# Shaping a nanobody against a Streptomyces RidA protein

The target is a RidA family protein from an unclassified Streptomyces, and the sequence shown may be just one domain of it.

Target sequence: MSDRITRINPRGLHETPGYHHITVVEAGRTAYLAGQCPLDEAGTVVGRGDHAAQAARVAANSLIALAAVGARPEDVVRSVIYVVSERTPVLSAVWKAFNASPLGPAFSTASTLLGVAQLGFTGQLVELDLTVALPA

The site combines a largely nonpolar helical surface, including Ala56, Ala60, Leu63, Ile64 and Ala67, with a stretch from Ala100 to Pro105. Charged residues, among them Glu41, Arg57, Arg72 and Glu74, border it. The binder is a nanobody, numbered sequentially along its chain rather than by an antibody scheme.

Starting design: QVQLQESGGGLVQAGGSLRLSCVASGRSISTDFTVWFRQAPGKERKFVAAIYLDMLHYAESVKGRFTISRDNAKNTVHLQMNSLKPEDTAVYYCHSMPSGEPLHYWGKGTQVTVSS

All structures and outcomes here are computational predictions, and no effect on binding has been measured experimentally. Each mutant is made from the current lead and compared with it, and a mutation is carried forward only if the mutant ranks higher.

## Where CDR2 and CDR3 meet the target's loops

The binder's Tyr52, in CDR2, rests against the target's Ala60 and Pro102. What does the larger ring of Y52W do here?

Result: The mutant ranks higher and becomes the current lead. Trp52 keeps both contacts and adds the target's Ala56, Ala59 and Ser101, while the binder's Ser99 now touches the target's Pro102. Small alanine side chains probably leave room for a broad ring to span helix and loop.

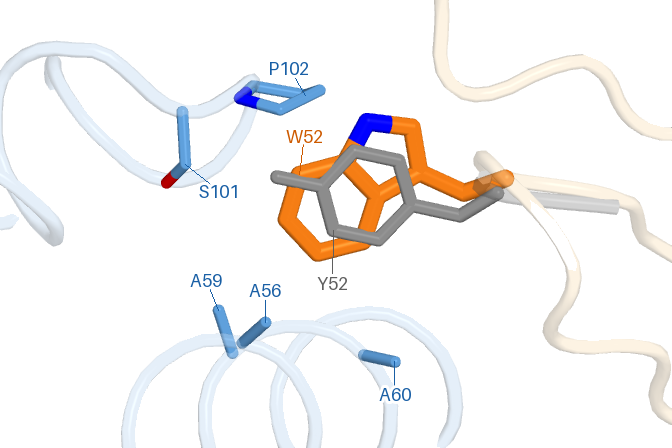
Y52W beside the target's Ala56, Ala59, Ala60, Ser101 and Pro102, with the old side chain gray, the new one orange and target residues blue. Only one of the repeated predictions is pictured each time, with dashes for its possible hydrogen bonds; the text goes by what most predictions agree on, which may be fewer bonds.

In CDR3, the binder's His104 lies against the target's Arg72 and Glu74 and hydrogen bonds to the latter. How does H104W fare?

Result: It ranks far lower. The modelling yields no reliable pose, so there are no new contacts to read. Tryptophan may be too bulky to reproduce histidine's hydrogen bond at this charged edge.

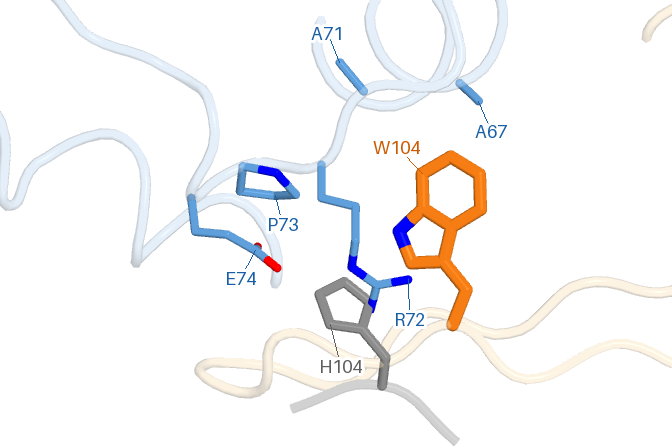
H104W with the target's Arg72, Pro73 and Glu74.

The binder's Met97, also in CDR3, touches the target's Pro73. What happens when M97Q puts an amide in place of its nonpolar tip?

Result: The mutation is predicted to be beneficial and joins Y52W in the current lead. Gln97 still touches Pro73 and adds a hydrogen bond to the backbone of the target's Pro102. Similar in reach to methionine, glutamine seems to supply a polar partner without sacrificing packing.

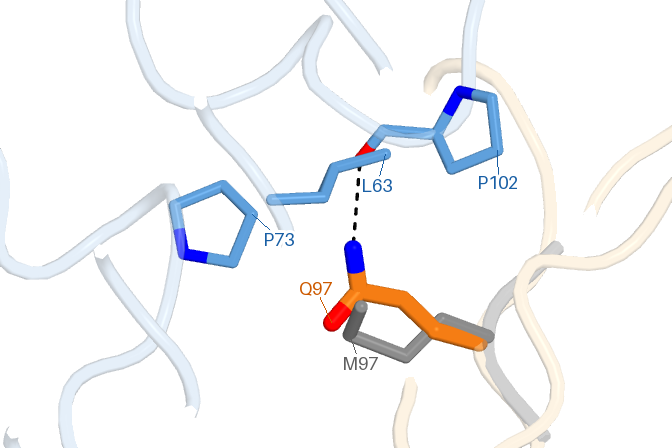
M97Q among the target's Leu63, Pro73 and Pro102.

## The helical face and the CDR3 backbone

The binder's His57, in CDR2, leans on the target's Ile64. What follows when H57G removes the side chain altogether?

Result: This mutant outperforms the current lead in silico and replaces it. Gly57 only grazes Ile64, but the binder's Phe33 gains the target's Ala67, and its framework Phe47 gains Ala68. The histidine may have been propping these rings away from the helix.

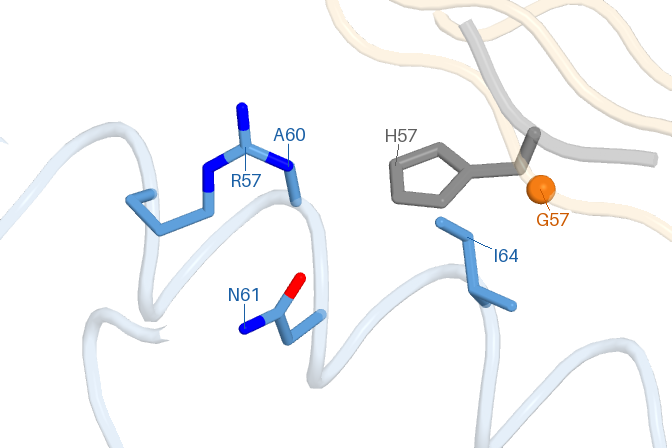
H57G near the target's Arg57, Ala60, Asn61 and Ile64.

The binder's Gly100, in CDR3, forms a hydrogen bond from its backbone to that of the target's Ser101. What does G100L make of this spot?

Result: The mutant ranks lower. Leu100 touches the target's Ala100, but the hydrogen bond is gone, and the binder's Pro102 loses the target's Glu74. A side chain probably disturbs the loop shape that brings the backbones together.

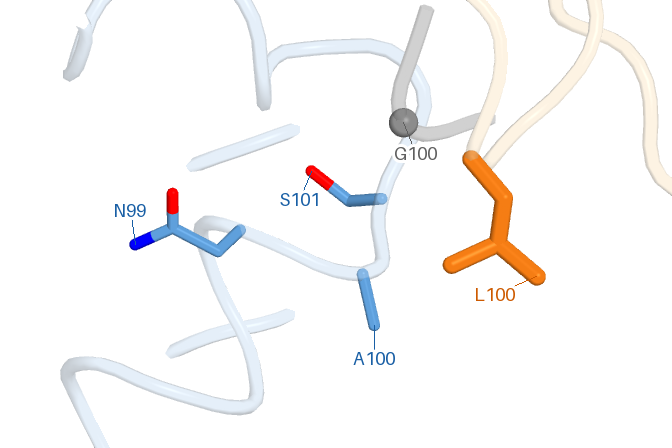
G100L alongside the target's Asn99, Ala100 and Ser101.

In CDR1, the binder's Phe33 covers the target's Leu63, Ile64, Ala67 and Pro102. How does the flexible chain of F33M compare?

Result: It underperforms in silico. Met33 retains the other partners but lets go of Ala67, suggesting that a narrow chain covers this patch less well than a flat ring.

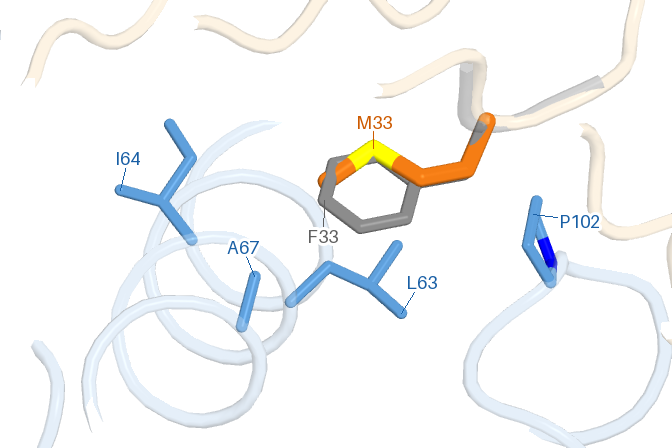
F33M facing the target's Leu63, Ile64, Ala67 and Pro102.

The binder's Gly57 scarcely meets the target's Ile64. What if G57M places a long nonpolar side chain there?

Result: The mutation is predicted to be strongly deleterious. Met57 reaches the target's Ala60 and Ile64, and the binder's Phe37 picks up Ala67. However, the binder's Phe33 and Phe47 both lose Ala67, and Phe47 also loses Ala68. The added bulk appears to shift how the nanobody sits on the helix.

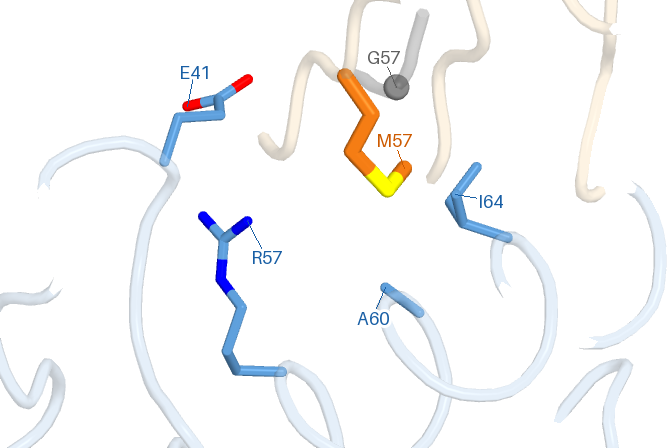
G57M with the target's Glu41, Arg57, Ala60 and Ile64.

Consider again the binder's Phe33, set against the target's Leu63, Ile64, Ala67 and Pro102. What does the branched side chain of F33L do?

Result: This mutant ranks below the current lead. Leu33 holds only Leu63 and Pro102. As with methionine, nonpolar character alone seems insufficient without the ring's breadth.

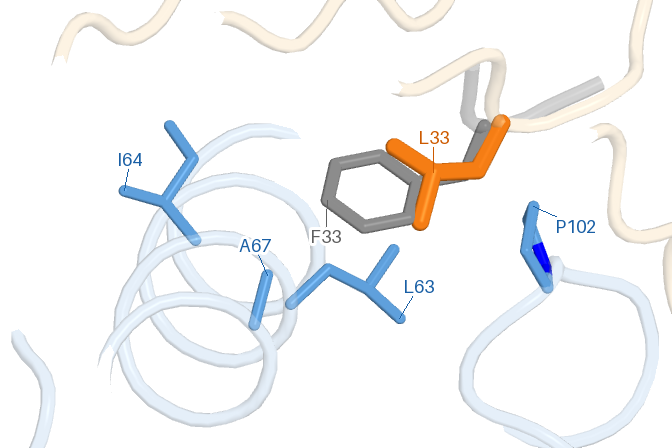
F33L opposite the target's Leu63, Ile64, Ala67 and Pro102.

Where the binder's Gly57 grazes the target's Ile64, G57S adds a small polar side chain. How is it received?

Result: The mutant ranks far lower. Ser57 contacts Ile64, while the binder's Phe47 loses the target's Ala68. That modest change hardly explains so large a drop. Even a small side chain may crowd the helix, or the binder's backbone may need glycine's freedom.

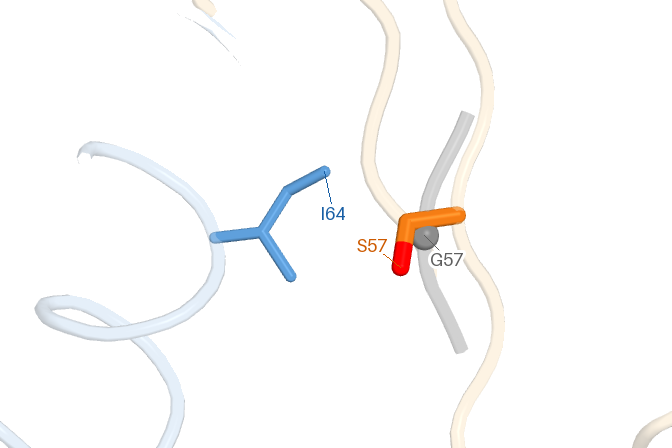
G57S next to the target's Ile64.

## Along CDR2 and CDR3

The binder's Met55, in CDR2, lies across the target's Ala56, Arg57 and Ala60. What does an aromatic ring bring in M55Y?

Result: The mutation is predicted to be neutral, so Met55 stays. Tyr55 touches the same residues. The binder's Val35 gains the target's Ala67 and its Trp52 gains Leu63, while its Phe47 loses Ile64. These changes may simply offset one another.

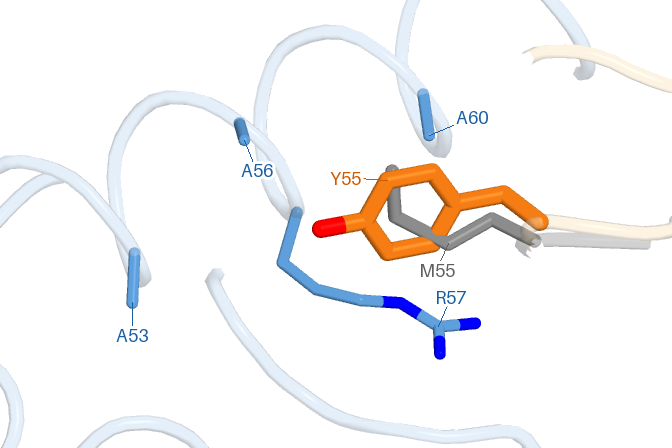
M55Y against the target's Ala53, Ala56, Arg57 and Ala60.

Its CDR2 neighbor Leu56 makes only glancing contact with the target's Ile64. Does shortening it with L56V matter?

Result: The ranking is essentially unchanged. Val56 is just as marginal to the interface, which probably explains the tolerance.

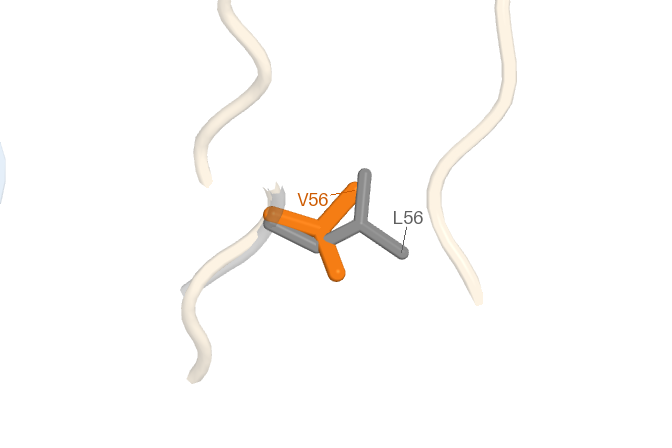
L56V, with no target residue near enough to be drawn.

In CDR3, the binder's Pro98 just brushes the target's Pro102. How does the long, charged side chain of P98R fare?

Result: The mutant underperforms in silico. Arg98 hardly touches the target either, so contacts do not explain the loss. Proline's rigidity may help hold CDR3 in shape.

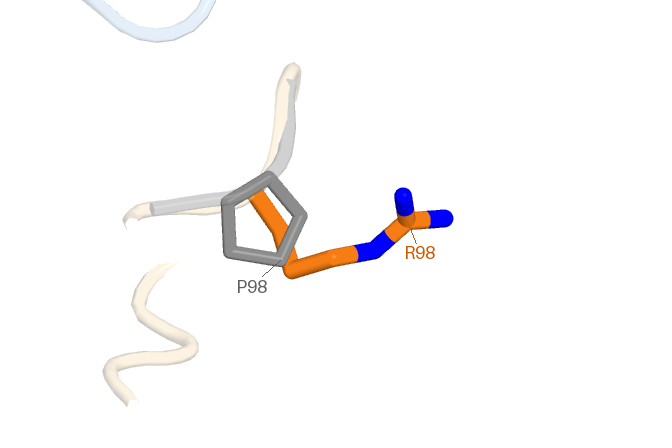
P98R, shown without target residues because none is close enough.

The binder's Ser99 hydrogen bonds to the backbone of the target's Ala100 and rests on its Ser101 and Pro102. What happens with S99D?

Result: It ranks lower. Asp99 touches all of these residues but lacks the hydrogen bond. Elsewhere, the binder's Trp52 gains the target's Leu63 and its Phe47 loses Ile64. Serine's hydroxyl can donate a hydrogen bond to a backbone carbonyl and a charged aspartate cannot, which is a plausible cause.

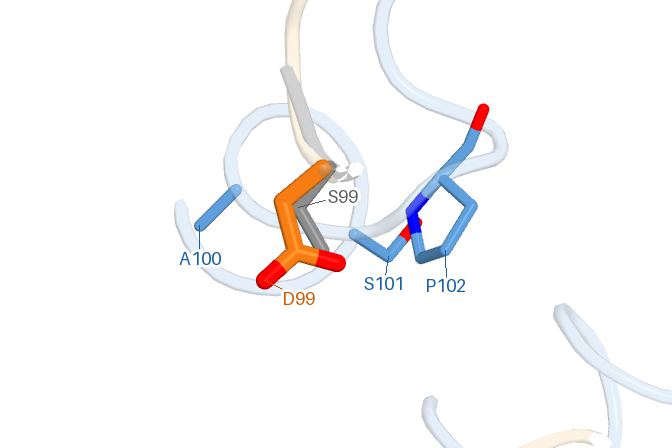
S99D beside the target's Ala100, Ser101 and Pro102.

The binder's Gly57 has just its faint contact with the target's Ile64. What does a branched nonpolar residue do in G57I?

Result: This mutant falls far below the current lead in the ranking. Ile57 touches the target's Arg57 and Ile64. As with methionine, the binder's Phe37 gains the target's Ala67, its Phe33 and Phe47 lose that residue, and Phe47 loses Ala68. With every side chain tried here, as with the original histidine, the Phe47 contact with Ala68 is missing, suggesting that glycine lets the surfaces close.

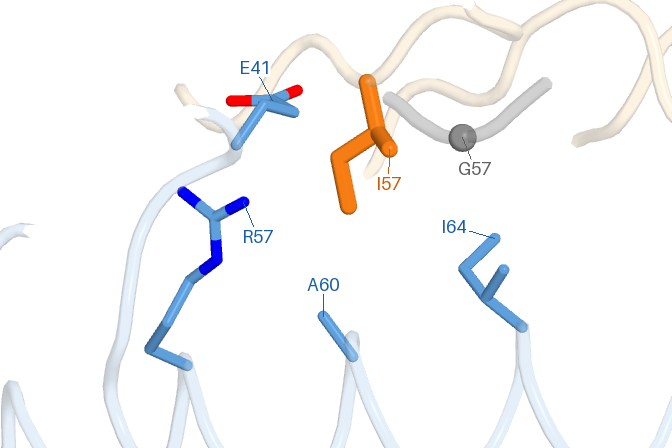
G57I near the target's Glu41, Arg57, Ala60 and Ile64.

The binder's Gly100 pairs through its backbone with the target's Ser101. What is the effect of a short acidic side chain, G100D?

Result: The mutation is predicted to be deleterious. Asp100 keeps no stable contact with the target, and the binder's Pro102 loses the target's Glu74 and Pro105. Since leucine also breaks the pairing, the likely problem is the loss of glycine itself.

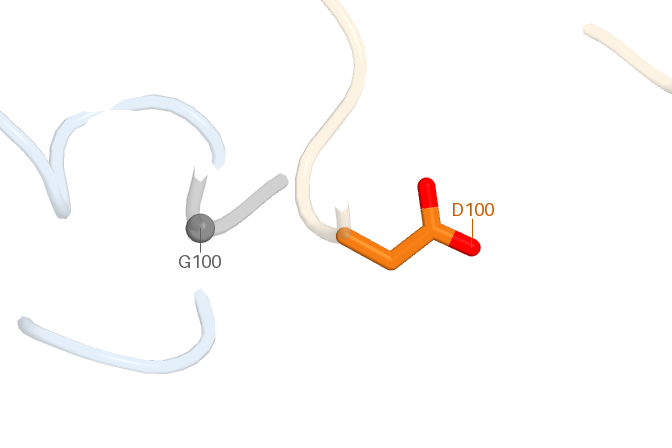
G100D, with the previous binder overlaid on the new pose and no target residue near enough to be drawn.

The binder's Ala50, in CDR2, sits at the fringe of the target's Ile64. Does adding a hydroxyl with A50S make a difference?

Result: The two designs rank about equally. Ser50 remains on the fringe, where so small a change probably disturbs little.

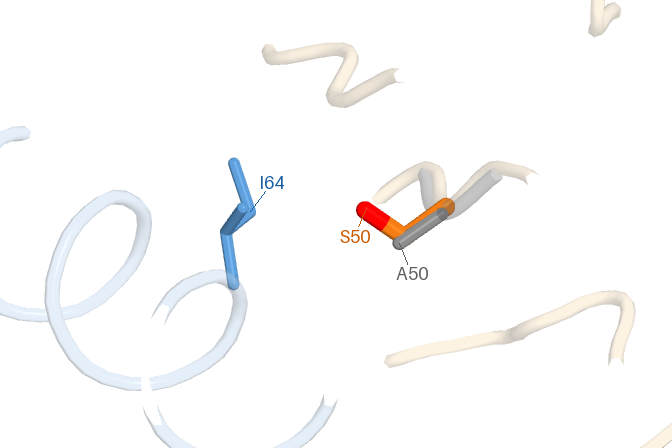
A50S by the target's Ile64.

The binder's Glu101, in CDR3, skims the target's Pro105. What comes of removing its charge with E101T?

Result: The predicted effect is neutral. Thr101 skims Pro105 just as lightly, so the charge appears to contribute little.

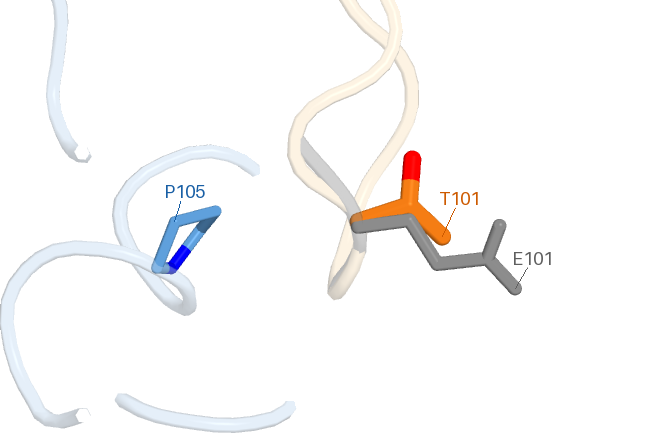
E101T near the target's Pro105.

The binder's Met55 spans the target's Ala56, Arg57 and Ala60. How does a positive charge, M55R, perform there?

Result: The mutant ranks lower, although Arg55 touches the same residues. Given that uncharged tyrosine is tolerated, repulsion from the target's Arg57 or a charge placed against alanines may be responsible.

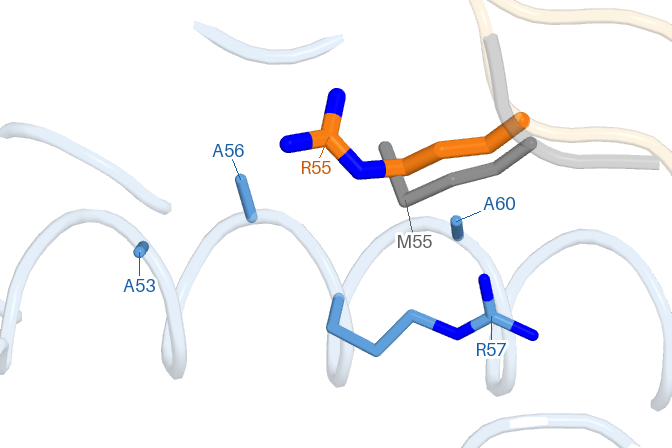
M55R with the target's Ala53, Ala56, Arg57 and Ala60.

## What this target wants from a binder

The best design carries Y52W, M97Q and H57G. It ranks far higher than the starting design, and its interface is predicted with confidence.

Final design: QVQLQESGGGLVQAGGSLRLSCVASGRSISTDFTVWFRQAPGKERKFVAAIWLDMLGYAESVKGRFTISRDNAKNTVHLQMNSLKPEDTAVYYCHSQPSGEPLHYWGKGTQVTVSS

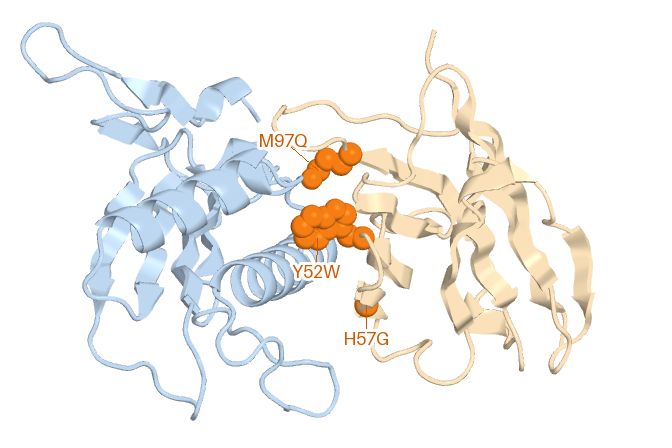
The whole final complex, with the target pale blue, the binder pale orange and the side chains that differ from the start as orange spheres.

On the target's helical face, the predictions favor broad aromatic rings. The binder's Trp52 bridges the alanine patch and the target's Pro102, while its Phe33 and Phe47 together cover the target's Leu63, Ile64, Ala67 and Ala68. Glycine at binder position 57 seems to let those phenylalanines settle. Position 55 accepts uncharged methionine or tyrosine.

Along the target's loops, the predictions favor well-placed hydrogen bonds. The binder's Gln97, Ser99 and Gly100 all bond to the target's backbone, and its His104 bonds to the target's Glu74. The binder's Pro102, against the target's Glu74 and Pro105, and its Lys63, in a salt bridge with the target's Glu41, also contribute contacts, though neither is varied here. Binder positions 50, 56 and 101 tolerate the modest changes tried.

The predictions argue most strongly against a side chain at binder position 57 or tryptophan at 104. They also disfavor replacing Gly100, trading the ring at 33 for a nonaromatic chain, and placing arginine at 55 or 98 or aspartate at 99.